The target is the chemotaxis phosphatase CheX from Paucidesulfovibrio, or possibly one domain of it: MVMDVKEAVHSAVSATMEEMFFLEPQASDFLWSKVRVLEPCTGSVTMAFPRTLLIQAAHGLFGEQERIREQMLWDTLAEVVNTVAGRIMSNLLPPDSTFRLSVPESGTGWPAKDGEPILYMTDGGGFVVMTDGLADCSE

The starting binder is a nanobody of 113 residues: QVQLQESGGGLVQAGGSLRLSCAASGNIQSISSRGWYRQAPGKEREFVAAISLYGRPYYADSVKGRFTISRDNAKNTVYLQMNSLKPEDTAVYYCASGLFLYWGQGTQVTVSS

Folding the sequences together gives this model.
């Protein structure tokens, strides 16, 4: 049986959180952001982070003493996705090539399926990356 | 390769004003966040101000109300208008891109009494 990718990711995260951290995560505890490649190809990079991991990242950007407000999380997430997408494109394209990315779009919960999700684990928690259409960029 | 070049630093008396500029050049995308960080001798580098890729400004409490960050996307340049300067603002000011991928060389700001 092939489980839907969204269901598989949610199930894995939920089980891990309940067993190791005594938490009951919900889809609404995740924030996602997507950047689309506009040139030289069409494709996208989407990332989804738990709120707690984004709070840690925001402290890195704004200082450990700052109170992290909701808009700071959205801006932090957008910056992470934009940076990851830019690095992906720099890795795929010849040196000194140019590319153009969209302004990121963001939302709560699980993003629409745009490729196979990959779960990354850190000491601060896990996050998901999905890419779509990027193989055509290197051709 | 992306290069960030700060300018506009100098010596100014307390209560005065300076405007710092951070021009980005090289192989960059047209929209990215930029921030200003400062480091006084013997101290850790600290956050001063940032403008997100959506254009939203953020300020450290110590400069809120006195400093204003703005962006000119056409020139790929970010500005820091510093008013009501205090001796405590003396530091080397660095411009950095989001997630600290690129840093400028820094510009000295010295505020004398």
């Amino acid at each position: 049986m092939v489980m839907d990718v969204k269901e598989a990711v949610h199930s894995a995260v939920s089980a891990t959180m309940e067993e190791m951290f005594f938490l009951e995560p919900q889809a609404s505890d995740f924030l996602w952001s997507k950047v689309r490649v506009l040139e030289p190809c069409t494709g996208s990079v989407t990332m989804a982070f738990p709120r707690t991991l984004l709070i840690q990242a925001a402290h890195g950007l704004f200082g450990e003493q700052e109170r992290i407000r909701e808009q700071m999380l959205w801006d932090t997430l957008a910056e992470v996705v934009n940076t990851v997408a830019g690095r992906i494109m720099s890795n795929l394209l010849p040196p000194d090539s140019t590319f153009r990315l969209s302004v990121p779009e963001s939302g709560t919960g699980w993003p629409a399926k745009d490729g196979e999700p990959i779960l990354y684990m850190t000491d601060g928690g896990g996050f998901v990356v999905m890419t779509d259409g990027l193989a055509d960029c290197s051709e | 390769q992306v290069q960030l070049q700060e300018s506009g630093g100098g010596l100014v008396q307390a209560g005065g004003s300076l405007r710092l500029s951070c021009a980005a050049s090289g192989n960059i995308q047209s929209i990215s966040s930029r921030g200003w960080y400062r480091q006084a001798p013997g101290k850790e580098r600290e956050f001063v101000a940032a403008i997100s890729l959506y254009g939203r400004p953020y300020y450290a409490d110590s400069v809120k109300g006195r400093f204003t960050i703005s962006r000119d996307n056409a020139k790929n340049t970010v500005y820091l208008q510093m008013n009501s300067l205090k001796p405590e603002d003396t530091a080397v000011y660095y411009c950095a891109s989001g997630l600290f991928l690129y840093w400028g060389q820094g510009t000295q700001v010295t505020v004398s009494s």

The site is largely helical. It combines a hydrophobic patch at target Leu61 and Phe62, a stretch bearing the acidic Asp75 and Glu79, and a loop containing Val103 and Pro104. The nanobody's CDR2 loop lies against Asp75 and reaches that loop, while CDR1 meets Glu79. CDR3 and the framework share the hydrophobic patch, and CDR3 extends to target Thr83 and Arg87. Residues are numbered sequentially along each chain, without an antibody numbering scheme.

Every structure and binding effect described here is predicted by computation, not measured. Each variant is made from the current lead, the best design up to that point, and compared with it.

The first mutation is Gly98 to Lys in CDR3, where the glycine only grazes target Glu79 and Thr83. The variant scores level with the starting design and is set aside. Lysine could in principle pair with the glutamate, but it engages these residues no more closely than glycine does, and binder Leu101 loses its packing against Thr83. A nearby opposite charge is apparently not enough.

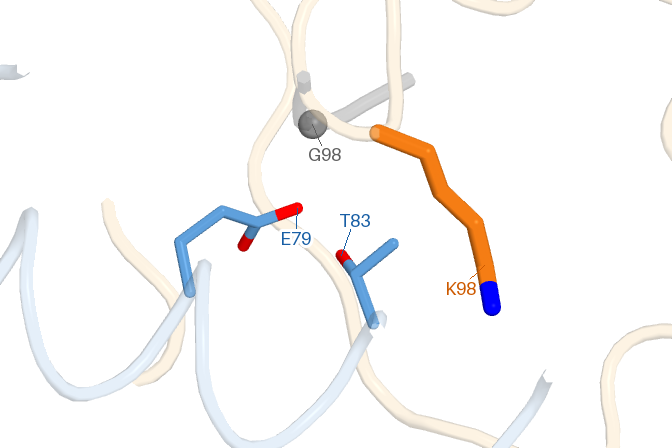
Gly98 to Lys beside target Glu79 and Thr83, with the old side chain in gray, the new one in orange and target residues in blue. The close-ups each come from a single predicted structure, whose polar contacts are dashed; only those that persist from model to model count as bonds in the text.

In CDR2, Tyr54 to Thr replaces a residue that rests on target Ala78 and Val103 and hydrogen-bonds to the backbone of Pro104. The result is about even, so the tyrosine stays. Threonine merely brushes target Asp75, while binder Ser52 loses its hydrogen bond to Asp75 and binder Leu53 its contact with Ala78. The contacts do not explain why these losses are tolerated.

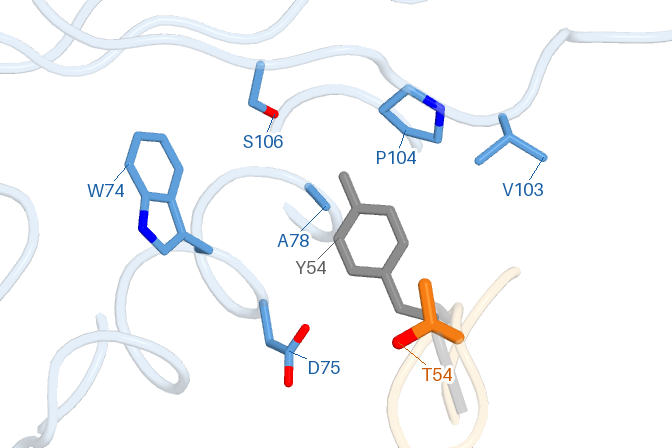
Tyr54 to Thr, with target Asp75, Ala78, Val103 and Pro104.

Binder Tyr58 lies against target Phe62, Met72 and Asp75, and also forms a hydrogen bond with the aspartate. With the mutation Tyr58 to Ser, the design scores below the current lead. No reliable arrangement of the complex emerges, so the reason must be inferred from the tyrosine: serine keeps a hydroxyl but is probably too short to reach the same partners.

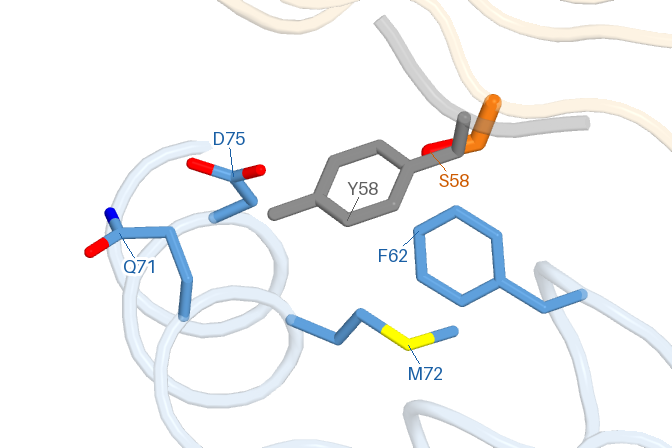
Tyr58 to Ser, with target Phe62, Gln71, Met72 and Asp75.

Tyr58 to Arg offers a long, positively charged side chain to the same surface of Phe62, Met72 and Asp75. It too scores below the lead, and its placement on the target is uncertain. Arginine can pair with aspartate, but its flexible chain may be a poor substitute for a rigid ring against phenylalanine and methionine.

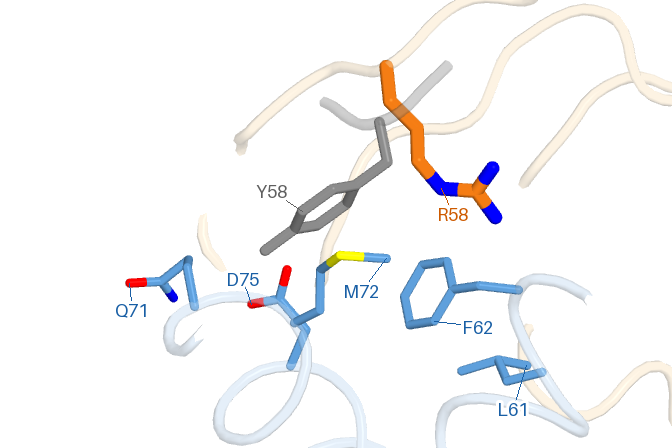
Tyr58 to Arg among target Leu61, Phe62, Met72 and Asp75.

Leu53 to Gly removes a CDR2 side chain that sits against target Ala78, Asn82 and Pro104. The variant scores below the lead and yields no dependable model of the interface. Lost hydrophobic packing is a likely cause, and glycine may also loosen the loop.

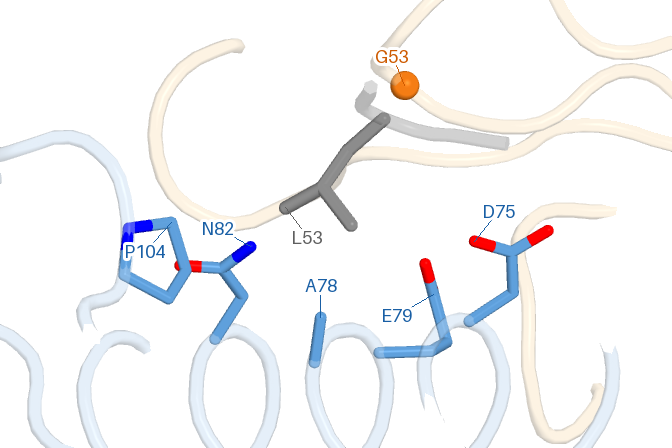
Leu53 to Gly, with target Ala78, Asn82 and Pro104.

Leu53 to Ile keeps the volume of the side chain facing Ala78, Asn82 and Pro104 but moves its branch closer to the backbone. This scores on a par with the lead, which keeps its leucine. Isoleucine holds on to target Asn82 and Pro104 but not Ala78, suggesting that the alanine contact is dispensable here.

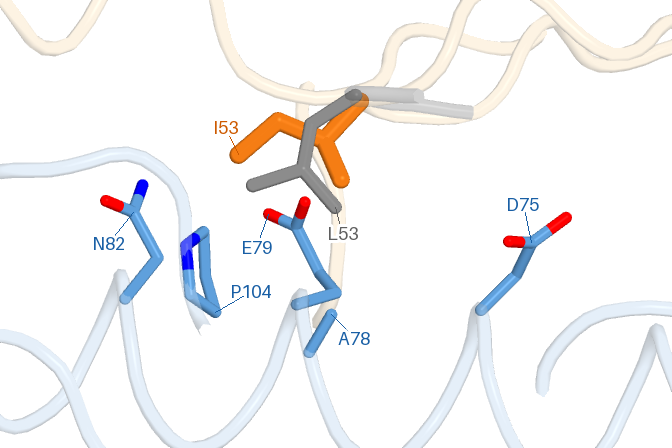
Leu53 to Ile near target Ala78, Glu79, Asn82 and Pro104.

Tyr58 to Leu puts a purely hydrophobic residue where the tyrosine meets target Phe62, Met72 and Asp75. The design scores below the lead, and the binder cannot be positioned with confidence. Taken with serine and arginine, this suggests that the site favors tyrosine's combination of a broad ring for packing and a hydroxyl placed to reach Asp75.

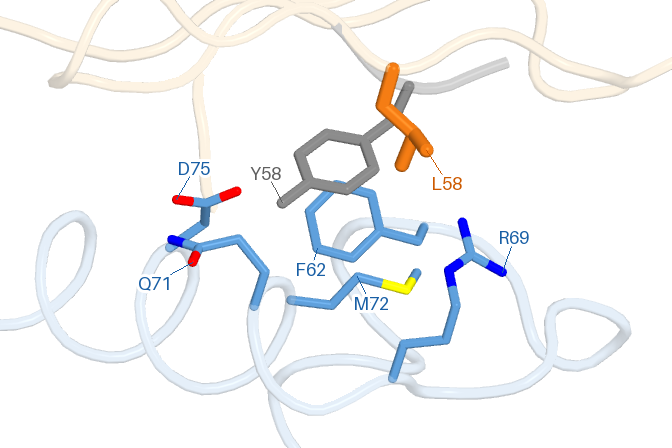
Tyr58 to Leu, with target Phe62, Arg69, Met72 and Asp75.

Tyr54 to Ile again exchanges the residue that touches target Ala78, Val103 and the Pro104 backbone. Unlike the threonine variant, this one scores below the lead, with no trustworthy structure to inspect. Both replacements lack the ring and branch near the backbone, so neither feature alone accounts for the difference. Threonine's smaller size or its hydroxyl may matter.

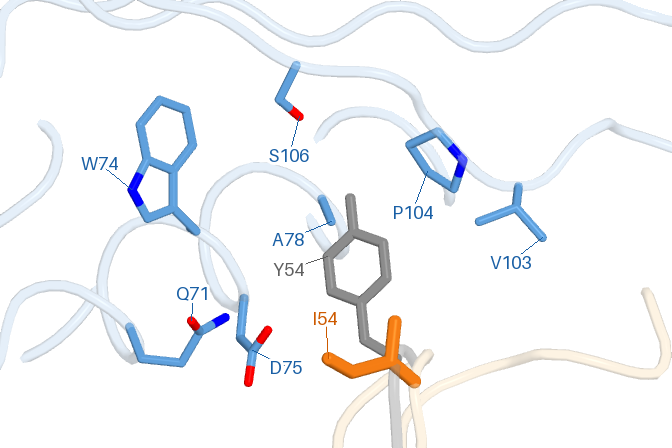
Tyr54 to Ile, with target Trp74, Ala78, Val103 and Pro104.

Arg56 to Asn shortens and neutralizes a CDR2 residue that leans on target Gln71. The variant scores above the starting design and becomes the current lead. Asparagine keeps the Gln71 contact and also packs against target Asp75 and hydrogen-bonds to it. Elsewhere, binder Ser32 gains packing and a hydrogen bond with target Glu79. The short amide seems well placed to join binder Ser52 and Tyr58 around the aspartate, which the longer arginine does not engage despite its charge.

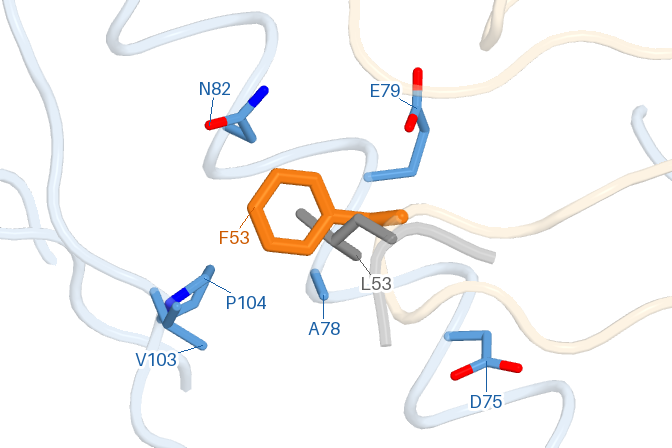
Leu53 to Phe, a separate mutation, with target Ala78, Asn82, Val103 and Pro104.



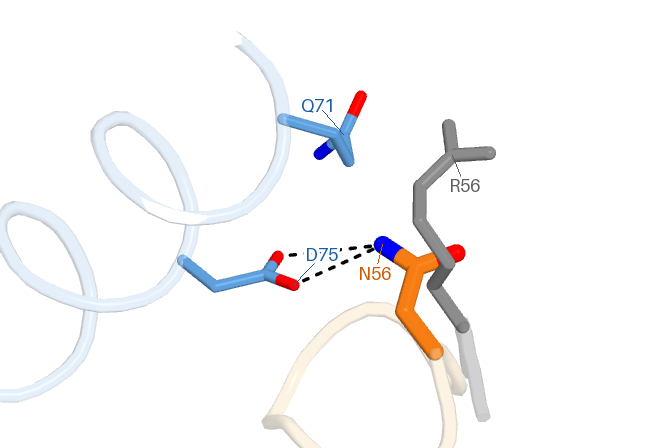
Arg56 to Asn, with target Gln71 and Asp75.

Just before that change of lead, the starting design also receives Leu53 to Phe, at the position facing target Ala78, Asn82 and Pro104. That variant scores below the starting design and gives no reliable complex. With glycine also disfavored and isoleucine tolerated, the space probably suits a medium aliphatic side chain better than a bulky ring.

On the lead carrying Asn56, Ser33 to Gly alters a CDR1 residue that hydrogen-bonds to target Glu79 through both its backbone and its side chain. The design scores above the lead, and Gly33 is carried forward. The backbone bond survives, while the side-chain bond disappears along with the packing of binder Ser32 on Glu79. Those losses do not explain a gain, but removing the hydroxyl may let the glutamate settle more easily against the backbone.

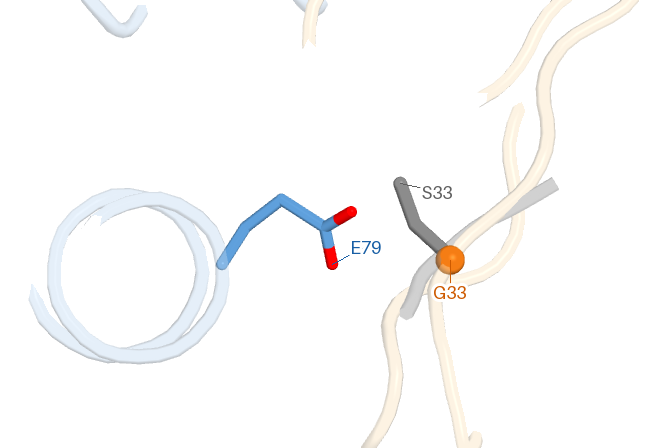
Ser33 to Gly beside target Glu79.

Leu53 to Ile now returns in the presence of Asn56 and Gly33, with the leucine still touching target Ala78, Asn82 and Pro104. Once more it scores about the same as the lead and is not retained. Isoleucine keeps Asn82 and Pro104, and binder Ser32 gains packing against Asn82, so the exchange appears to preserve the packing that matters.

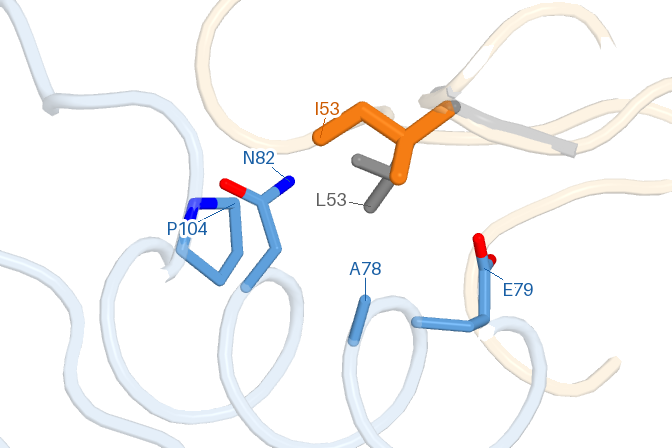
Leu53 to Ile, with target Ala78, Glu79, Asn82 and Pro104.

In CDR3, Leu101 to Gln introduces a polar side chain where the lead's leucine rests against target Arg87. This variant scores below the lead. Glutamine makes only glancing contact with Thr83 and Arg87, and binder Leu53 loses target Ala78, although binder Ser32 gains a hydrogen bond to target Asn82. A nonpolar residue probably lies more comfortably along the hydrocarbon portion of the arginine.

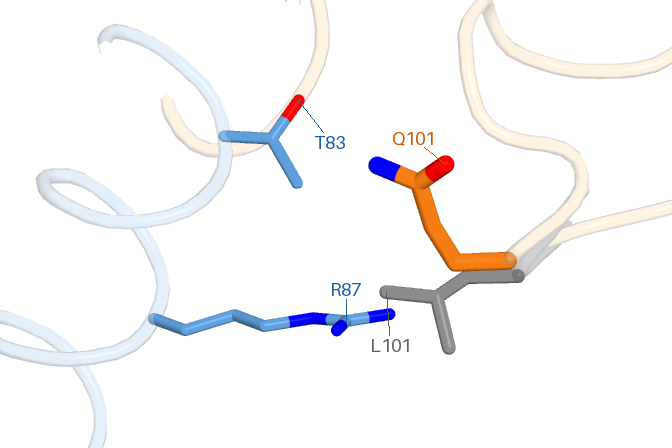
Binder Leu101 to Gln, with target Thr83 and Arg87.

Gly33 to Ala adds a methyl group to the residue whose backbone bonds to target Glu79. The outcome is essentially unchanged, and glycine remains. Alanine preserves the bond and packs against the glutamate. Binder Ser52 also gains contact with target Phe62, and the backbone of binder Tyr59 bonds to target Gln65. Since alanine serves about as well, the earlier gain probably owes more to removing serine's hydroxyl than to glycine's flexibility.

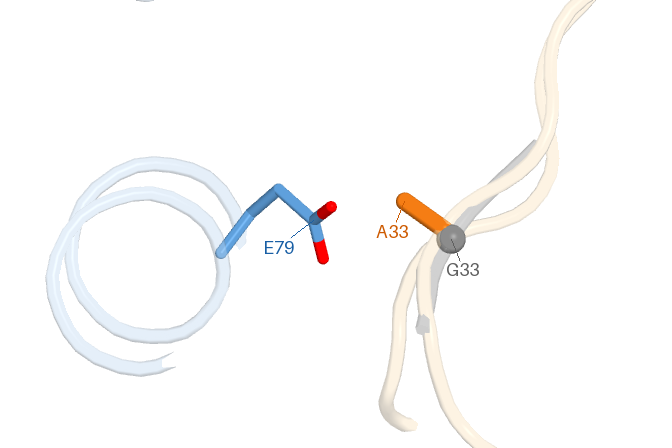
Gly33 to Ala beside target Glu79.

Leu101 to Val shortens the binder side chain lying against target Arg87 while keeping it nonpolar. The variant scores level with the lead and is not adopted. Valine scarcely reaches the arginine. Glutamine also gives up that packing but fares worse, which suggests that nonpolar character matters more here than close contact with Arg87.

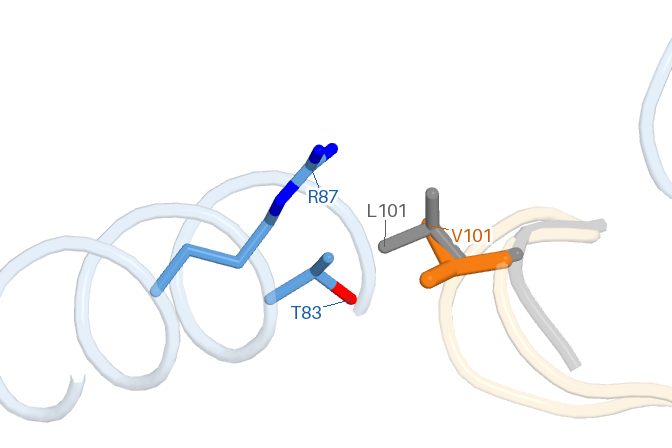
Binder Leu101 to Val, with target Thr83 and Arg87.

The neighboring mutation, Phe100 to Leu, replaces a CDR3 ring that covers target Gly60 and Leu61. It scores above the current lead and joins Asn56 and Gly33 in the new one. Leucine packs against Leu61 alone, but hydrogen bonds appear elsewhere, between binder Ser32 and target Asn82 and between the backbone of binder Leu53 and target Glu79. The smaller side chain may allow the other loops to seat better against the helix.

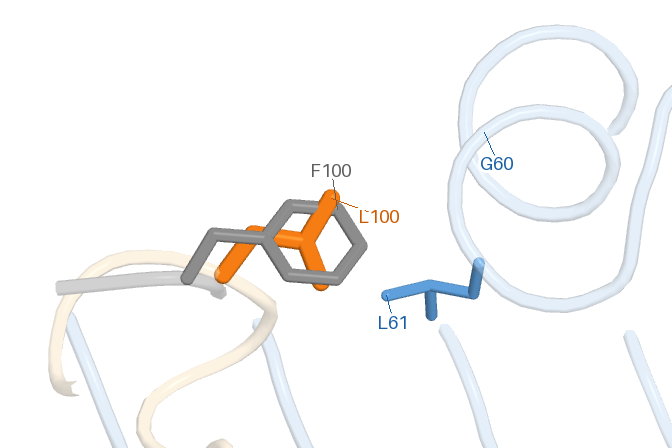
Phe100 to Leu, with target Gly60 and Leu61.

In this lead, binder Leu53 packs against target Asn82 and Pro104 and makes its backbone bond to Glu79. Here Leu53 to Ile scores below the lead. Isoleucine retains the packing but loses the backbone bond. Binder Ser32 trades its hydrogen bond to Asn82 for packing, and binder Asn56 no longer packs against target Asp75. New contacts from binder Ser30 to target Gly86 and from binder Tyr54 to Asp75 evidently do not compensate. Branching near the backbone may disturb the Glu79 bond, which the earlier leads lack, and this would explain why they tolerate the same mutation.

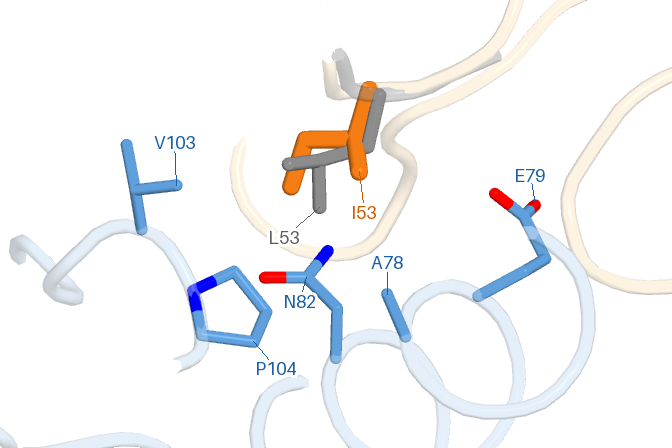
Leu53 to Ile among target Ala78, Glu79, Asn82, Val103 and Pro104.

The best design overall combines Ser33 to Gly, Arg56 to Asn and Phe100 to Leu. It scores far above the starting design, and its interface is predicted with moderate confidence.

Its sequence is: QVQLQESGGGLVQAGGSLRLSCAASGNIQSISGRGWYRQAPGKEREFVAAISLYGNPYYADSVKGRFTISRDNAKNTVYLQMNSLKPEDTAVYYCASGLLLYWGQGTQVTVSS

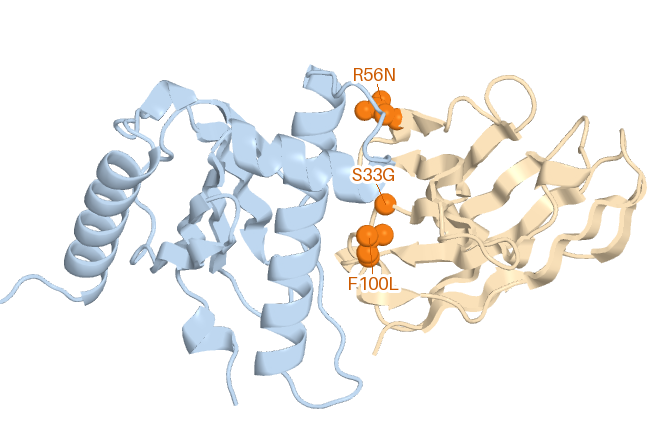
The whole final complex, with the target in pale blue, the binder in pale orange and the side chains that differ from the start as orange spheres.

For this target, the predictions favor a binder that meets the acidic helix with well-placed neutral hydrogen-bond donors. Binder Ser52, Asn56 and Tyr58 surround target Asp75, while the backbones of binder residues 33 and 53 meet Glu79. Position 33 does best with glycine or alanine. Position 58 favors tyrosine, which also covers target Phe62 and Met72, and position 53 favors leucine against target Asn82 and Pro104. Binder Tyr54 reaches the target loop, although threonine is tolerated in the starting design.

At the hydrophobic patch, the modelled interface uses binder Tyr37, Phe47 and Leu99, none of them varied here, and leucine is preferred to phenylalanine at binder position 100. Position 101 accepts leucine or valine. The predictions disfavor serine, arginine or leucine at 58, isoleucine at 54, glutamine at 101, and glycine or phenylalanine at 53. Isoleucine at 53 is also best avoided once that residue's backbone engages target Glu79.